The starting design was a 119-residue nanobody for which no confident pose could be found on its target, a PadR N-terminal domain-containing transcription regulator from Sphaerisporangium. All structures and binding outcomes described here were calculated, not measured.

Target: MPGTYFLDHHDREVLAVLERGPLYGYLIMEALRLRAGEELDLPTGGLYPILRRLERLGYVRSAWVALDGRHRRTYELTEMGRQAHVR

Starting nanobody: QVQLQESGGGLVQAGGSLRLSCAASGITISDYLRAWYRQTPGKQRERIAIILQGMPGFYVDSVKGRFTISRDDAKNTMYLQMNSLIPEDTAVYYCNLKEPEGIPGKQFWGRGTQVTVSS

Computed backbone of the complex, before any changes:
């Protein structure tokens, strides 16, 4: 009913990048650059506002992971995010 | 001293396959963002595939579904499997290692290997 659920182009690109598993924010950015080809056109504020919005909406979750003595924040799709991406 | 050695390039007919290897010495590849680039004459070098430890590979659209990046950490080697080759894939292919922390200027390149796809 309000079918006002809306993912814009950048939201869908981030979901697509995360389809293959959890990624650090740095690698999400590198993967987006790879997919964009000649230019990457992110909205004001860059990648992290998109990730925060997707997390608030329930499409993405984050966790801290210890790797090689460092803690890094990873992002991954929730089940809702996987279903939204397929569409 | 760090050395990256590509191999596996050559001449192949369209529709064919090649597997490129990049063997590293003096450096442990699993600590780095691993990439393959290609360059045709008169054009800028293009990054076509990346992979990070424990993660799947990512590709530009022009090679997705045809090329696969992989690694063998025990051999300190990464690979690019190239299937369904087309003449547009003709280029010099380079392996590249880059610090995942995003610090510019700390990266290593191989010498390149020529891939030529004839119709």
């Amino acid at each position: 009913m309000p079918g006002t659920y809306f993912l814009d182009h950048h939201d869908r690109e981030v979901l697509a990048v995360l389809e293959r598993g959890p990624l650090y924010g740095y690698l999400i950015m590198e993967a987006l650059r790879l997919r964009a080809g000649e230019e990457l056109d992110l909205p004001t504020g860059g990648l992290y506002p998109i990730l925060r919005r997707l997390e608030r909406l329930g499409y993405v979750r984050s966790a801290w992971v210890a790797l090689d003595g460092r803690h890094r924040r990873t992002y991954e799709l929730t089940e809702m995010g996987r279903q939204a991406h397929v569409r | 001293q760090v050395q990256l050695q590509e191999s596996g390039g050559g001449l192949v007919q369209a529709g064919g396959s090649l597997r490129l290897s990049c063997a590293a010495s003096g450096i442990t590849i699993s600590d780095y963002l691993r990439a393959w680039y290609r360059q045709t004459p008169g054009k800028q070098r293009e990054r076509i595939a990346i992979i990070l430890q424990g993660m799947p590979g990512f590709y530009v659209d022009s090679v997705k579904g045809r090329f696969t990046i992989s690694r063998d950490d025990a051999k300190n080697t990464m690979y690019l499997q190239m299937n369904s080759l087309i003449p547009e894939d003709t280029a010099v292919y380079y392996c590249n290692l880059k610090e995942p922390e995003g610090i510019p200027g700390k990266q290593f390149w191989g010498r390149g290997t020529q891939v030529t796809v004839s119709s």

Numbering runs sequentially along each chain, without an antibody scheme. All substitutions were in the nanobody, and each mutant was built on and compared with the best design so far, called the working design.

The first mutant, p.Gln53Pro/p.Gly102Lys, changed CDR2 and CDR3 residues whose contacts were unknown. Predicted binding was improved, and this became the working design. Pro53 grazed target Asp68, while Lys102 found no lasting partner. Proline may have helped by stiffening CDR2, but neither substitution was tested alone.

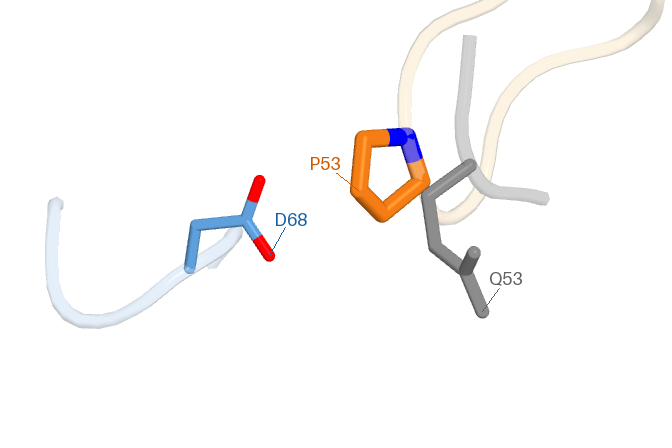
p.Gln53Pro beside target Asp68, with the old side chain gray, the new one orange and target residues blue. In every panel, a dashed line is a polar contact in that particular model; some don't hold up in repeat predictions, and the text doesn't count them.

In p.Met55Gly/p.Glu101Asn, the CDR2 methionine had rested against target Pro22, Leu23, Tyr24 and Leu27. The CDR3 glutamate had packed on target Tyr26 and formed salt bridges with target Arg70 and Arg72. The pair was predicted to destabilize the complex greatly, leaving no reliable pose. Lost hydrophobic packing, lost charge pairing or both could have been responsible.

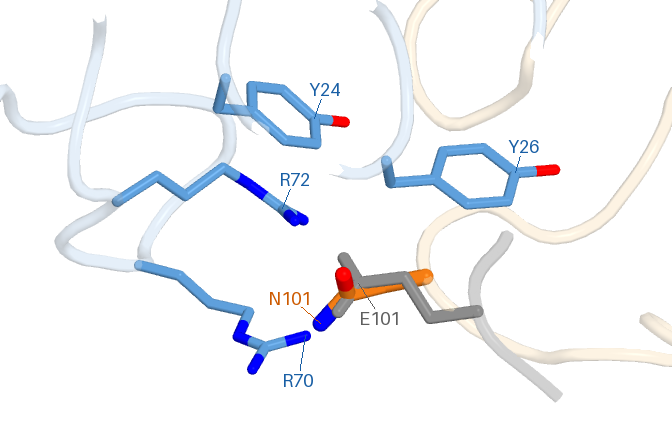
p.Glu101Asn with target Tyr24, Tyr26, Arg70 and Arg72.

The mutant p.Gly57Thr/p.Glu101Asn combined the same glutamate replacement with a change at CDR2 Gly57, which made a backbone hydrogen bond to target Arg20. The calculation strongly disfavored it and could not place it with confidence. Neutral asparagine cannot form salt bridges, although threonine might also have disturbed CDR2.

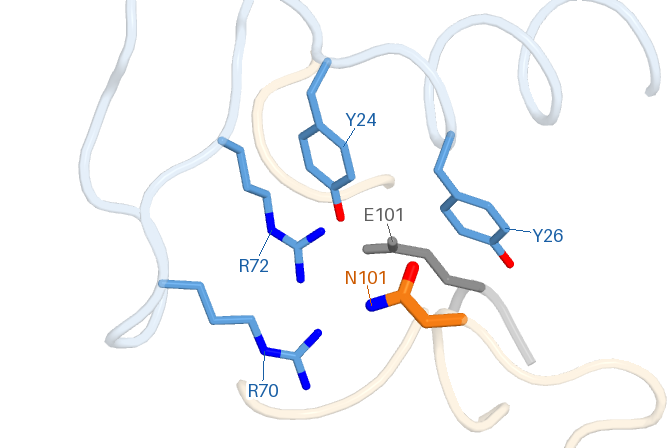
p.Glu101Asn laid onto the working design's pose, with target Tyr24, Tyr26, Arg70 and Arg72.

Next, p.Asp31Lys/p.Gly57Thr/p.Glu101Asn added a charge reversal at CDR1 Asp31, which had no steady contact with the target. Predicted binding was greatly reduced, again without a dependable pose. Lysine evidently could not compensate for the other substitutions.

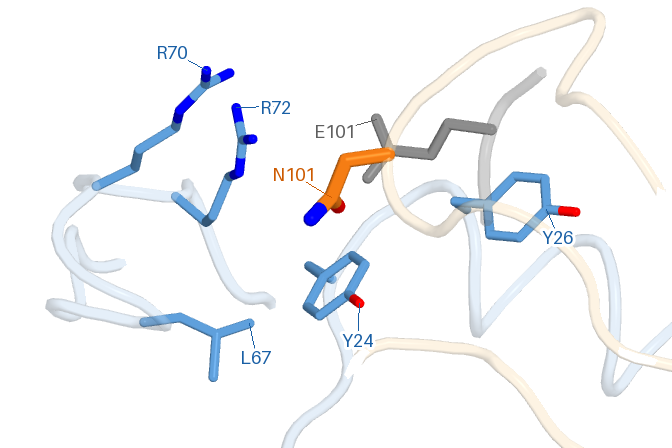
p.Glu101Asn with target Tyr24, Tyr26, Leu67, Arg70 and Arg72.

On its own, p.Gly57Thr altered the residue whose backbone bonded to target Arg20. It was predicted to diminish binding sharply, and no clear pose remained. The loop as it then stood may have needed glycine's backbone freedom. The two preceding losses therefore could not be assigned to Asn101.

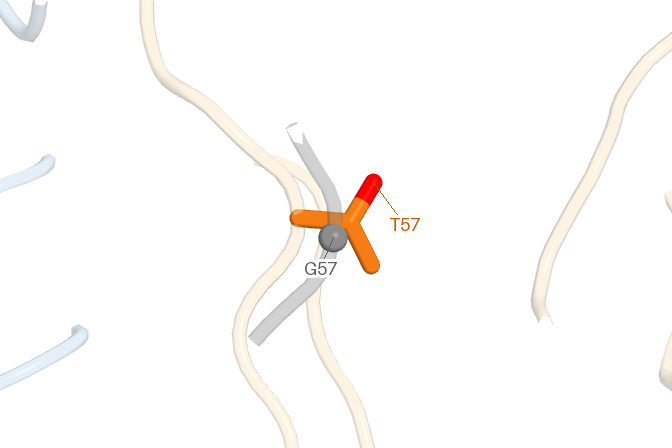
p.Gly57Thr laid onto the working design's pose, with no target residue close enough to draw.

The pair p.Tyr59Thr/p.Glu101Met replaced a CDR2 tyrosine that brushed target Arg20 and Leu34, along with the glutamate paired with target Arg70 and Arg72. It was heavily disfavored by the calculation and had no convincing pose. Methionine can pack against a ring but cannot balance an arginine's charge, a plausible cause, though Thr59 may have contributed.

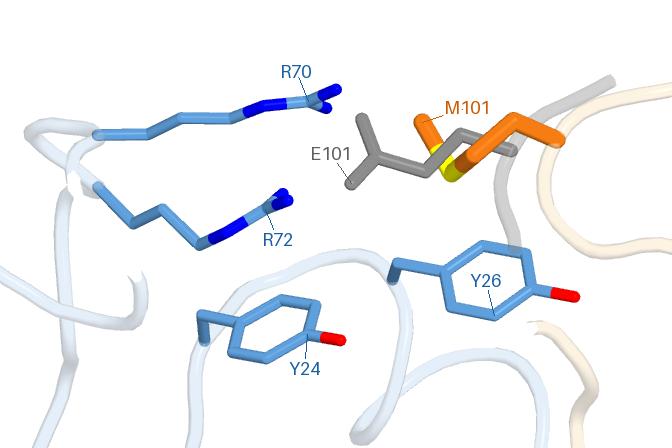
p.Glu101Met with target Tyr24, Tyr26, Arg70 and Arg72.

In p.Pro56Ile/p.Gly105Pro, the CDR2 proline had packed on target Arg20, whereas the CDR3 glycine had no regular partner. Predicted binding was essentially unchanged, so the working design stayed. Ile56 took over the packing, and Pro105 remained uninvolved. A new salt bridge between nanobody Lys98 and target Glu30 brought no evident net gain.

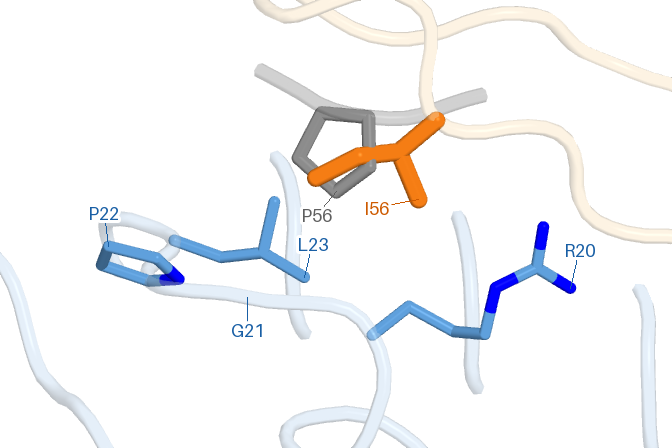
p.Pro56Ile with target Arg20, Gly21, Pro22 and Leu23.

The single substitution p.Met55Gly removed the side chain lying against target Pro22, Leu23, Tyr24 and Leu27. The calculation neither favored nor disfavored it, and it was not kept. Gly55 made no steady contact, so the methionine's extensive packing was apparently dispensable. This pointed to Asn101, alone or in combination, as the problem in p.Met55Gly/p.Glu101Asn.

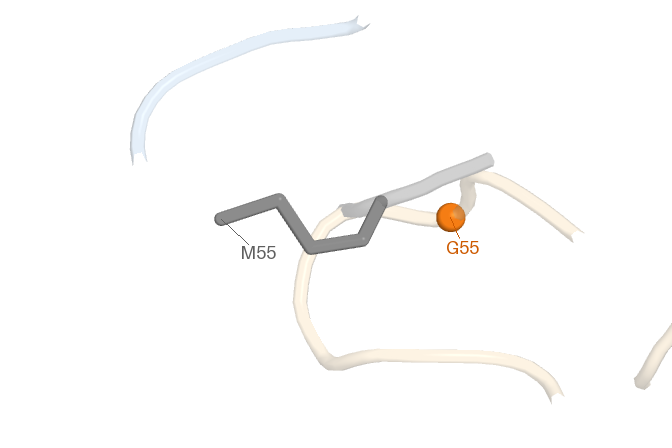
p.Met55Gly, with the earlier nanobody laid onto the new pose and no target residue close enough to draw.

The mutant p.Met55Gly/p.Pro56Ile/p.Pro100Ile revisited that methionine and the proline against target Arg20, and also replaced a CDR3 proline packed on target Tyr26. It was predicted to stabilize the complex and became the working design. Gly55 had no stable contact, Ile56 packed on target Arg20, and Ile100 on target Tyr26. Isoleucine may have fitted the aromatic ring better than proline, but the combination could equally have mattered.

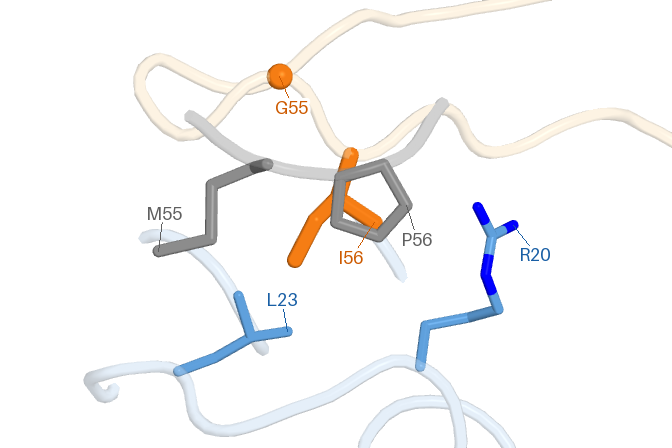
p.Met55Gly/p.Pro56Ile, with the earlier nanobody laid onto the new pose, beside target Arg20 and Leu23.

With p.Leu33Tyr/p.Leu52Ile, two leucines changed: one in CDR1 against target Glu30, and one in CDR2 against target Leu23 and Leu27. Predicted binding fell steeply, and the pose became uncertain. A bulky tyrosine might have crowded the target helix, or isoleucine might have fitted poorly; their effects were not separated.

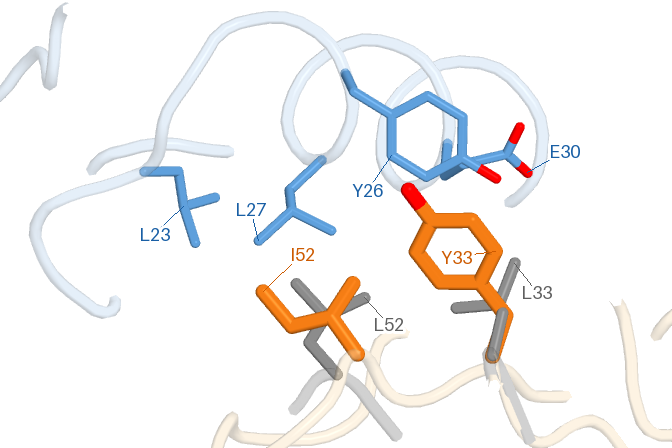
p.Leu33Tyr/p.Leu52Ile laid onto the working design's pose, with target Leu23, Tyr26, Leu27 and Glu30.

In p.Phe58Tyr/p.Glu99Tyr, the CDR2 phenylalanine had nestled against target Val17, Arg20 and Ala31, and the CDR3 glutamate had only skimmed target Tyr26. A large destabilization of the complex was predicted, with no trustworthy pose. An added hydroxyl may have been costly in the largely nonpolar site around position 58, although Tyr99 could also have interfered.

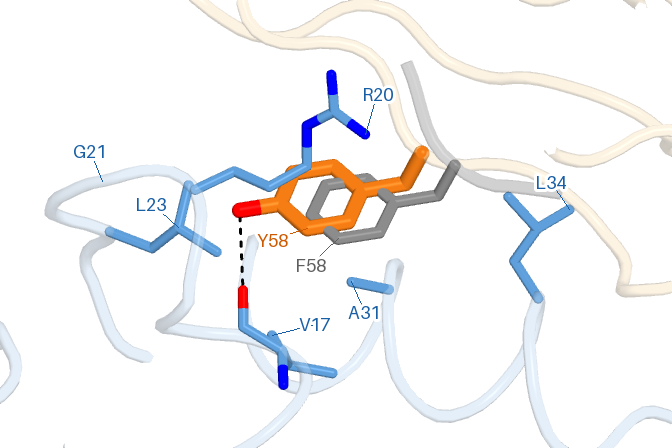
p.Phe58Tyr with target Val17, Arg20, Gly21, Leu23, Ala31 and Leu34.

The CDR2 mutant p.Pro53Asn/p.Gly57Thr replaced the proline, by then packed on target Leu27, and the glycine hydrogen-bonded to target Arg20. The calculation favored it, and both substitutions were carried forward. Asn53 formed a hydrogen bond to target Asp68, while Thr57 only brushed target Arg20. Nanobody Ile56 gained contact with target Gly21, but nanobody Ile50 and Leu52 left target Glu30 and Leu23, respectively. The new bond may have helped, and the changes at positions 53, 55 and 56 probably let the loop accommodate a threonine it had earlier rejected.

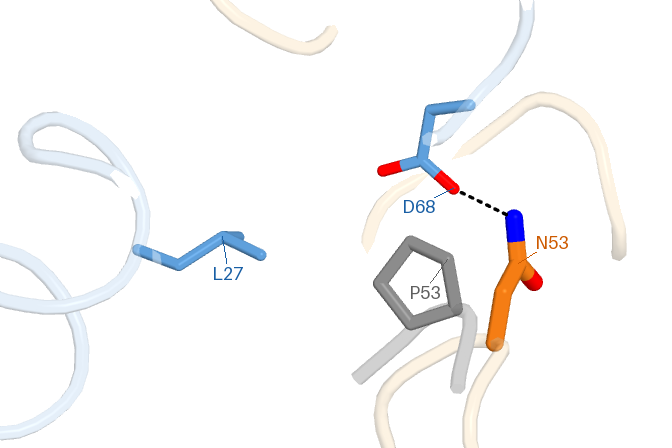
p.Pro53Asn with target Leu27 and Asp68.

Neither residue replaced in p.Asp31Lys/p.Gly54Ser, in CDR1 and CDR2 respectively, touched the target consistently. The pair was predicted to boost binding and entered the working design. Lys31 and Ser54 also lacked steady partners, so the contacts did not explain the gain.

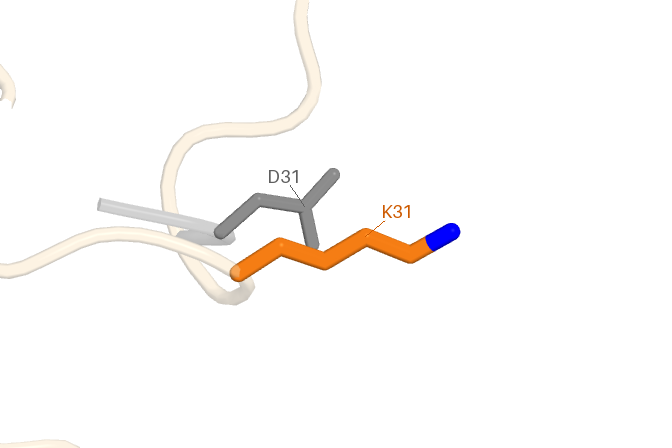
p.Asp31Lys, with no target residue close enough to draw.

The substitution p.Leu52Val shortened the CDR2 side chain packed on target Leu27. Predicted binding was improved, and valine was retained. Val52 kept that contact, while nanobody Ile50 regained target Glu30, Ile56 reached target Leu23, and Ile100 reached target Tyr24. The smaller side chain probably allowed its neighbors to settle closer.

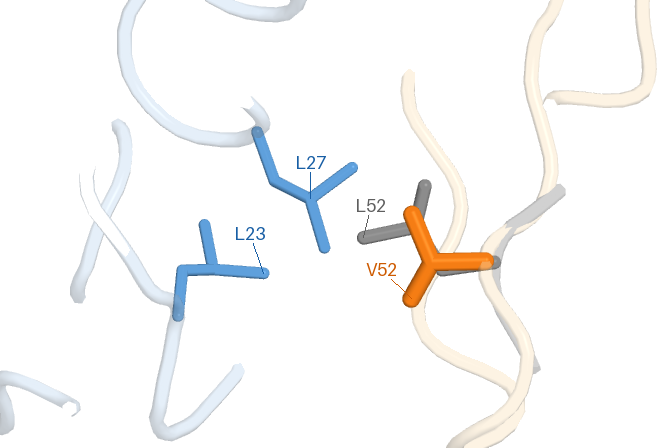
p.Leu52Val with target Leu23 and Leu27.

In p.Ile50Tyr/p.Asn53Ile/p.Tyr59Ile, all within CDR2, Ile50 had packed on target Glu30, Asn53 had hydrogen-bonded to target Asp68, and Tyr59 had lightly touched target Leu34. The mutant was predicted to diminish binding severely and lacked a credible pose. Crowding by Tyr50 and loss of the asparagine's hydrogen bond were both plausible causes, and Ile59 could not be excluded.

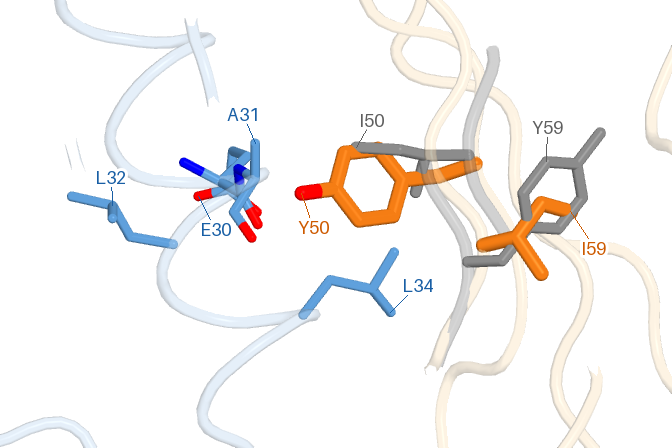
p.Ile50Tyr and p.Tyr59Ile laid onto the working design's pose, with target Glu30, Ala31, Leu32 and Leu34.

The pair p.Phe58Leu/p.Ile100Leu changed the CDR2 ring against target Val17, Leu23 and Ala31 and the CDR3 isoleucine against target Tyr24, Tyr26 and Asp68. It was strongly disfavored by the calculation. Leu58 packed on target Leu23, Glu30 and Ala31 but missed Val17, and Leu100 kept only target Tyr26. Nanobody Leu33 lost target Glu30, and Ile56 lost target Arg20. Around target Asp68, the Asn53 side-chain bond gave way to backbone bonds from nanobody Asn53 and Ser54 and packing by Val52. The interface seemed to have shifted into a poorer fit.

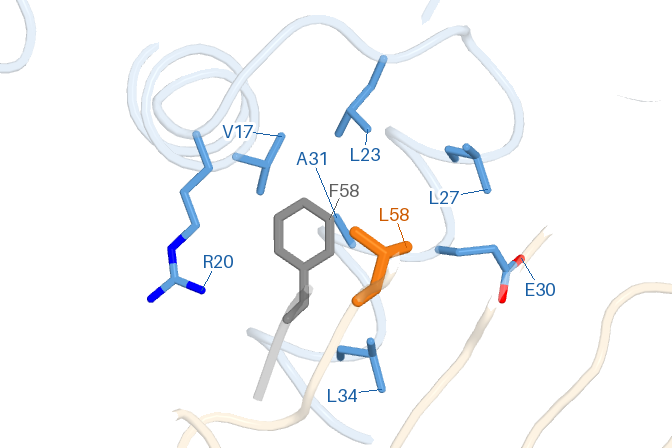
p.Phe58Leu with target Val17, Arg20, Leu23, Leu27, Glu30, Ala31 and Leu34.

The substitution p.Ile100Val trimmed the same isoleucine against target Tyr24, Tyr26 and Asp68. Predicted binding hardly changed, and the working design kept isoleucine. Val100 retained only target Tyr26, while nanobody Glu101 gained packing on target Arg72. Because Leu100 had shed the same contacts, this suggested, without proving, that losing Phe58 had done more of the damage in the previous mutant.

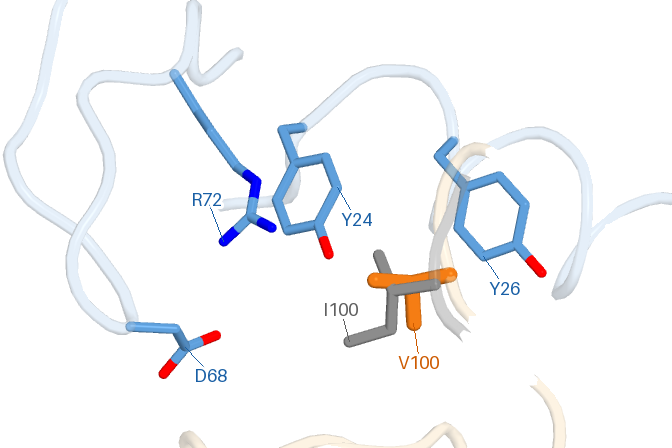
p.Ile100Val with target Tyr24, Tyr26, Asp68 and Arg72.

The best design overall was the one completed by p.Leu52Val. Relative to the start it carried p.Asp31Lys/p.Leu52Val/p.Gln53Asn/p.Gly54Ser/p.Met55Gly/p.Pro56Ile/p.Gly57Thr/p.Pro100Ile/p.Gly102Lys, with greatly improved predicted binding and a confidently modelled interface.

Final nanobody: QVQLQESGGGLVQAGGSLRLSCAASGITISKYLRAWYRQTPGKQRERIAIIVNSGITFYVDSVKGRFTISRDDAKNTMYLQMNSLIPEDTAVYYCNLKEIEKIPGKQFWGRGTQVTVSS

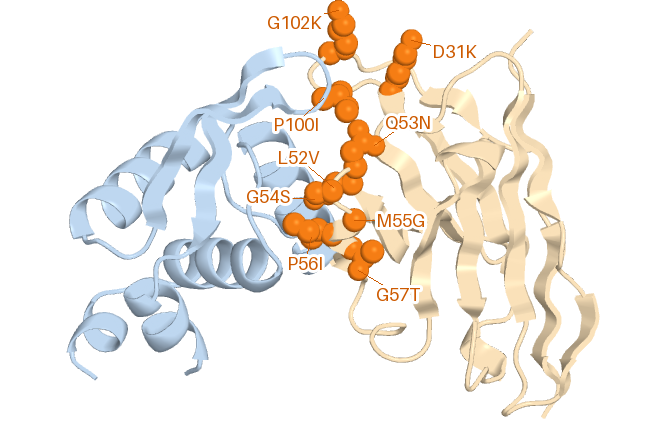
The final complex, with the target pale blue, the nanobody pale orange and side chains differing from the start as orange spheres.

For this target, the predictions favored closely fitted nonpolar side chains in CDR2: a small valine at 52 against target Leu27, isoleucine at 56 along the target's Arg20–Leu23 stretch, and phenylalanine at 58 against target Val17, Leu23 and Ala31. In CDR3, isoleucine or valine at 100 suited target Tyr26, which also made a hydrogen bond with the backbone of nanobody Glu99.

The favored polar partners were an acidic residue at 101, packed on target Tyr24 and Tyr26 and paired with target Arg72, and a hydrogen-bonding asparagine at 53 facing target Asp68. Target Glu30 formed salt bridges with nanobody Lys98 and framework Arg47 and was flanked by nanobody Leu33 and Ile50. Nanobody Arg47 and Val60 packed on target Leu34, while framework Lys64 lay near the like-charged target Arg35, an untested possible liability.

The predictions argued against neutralizing Glu101, replacing Phe58, or putting bulky aromatics at 33 and 50, although each warning came from combined substitutions. Position 55 needed no large side chain, and threonine at 57 was favored only after the surrounding loop had changed.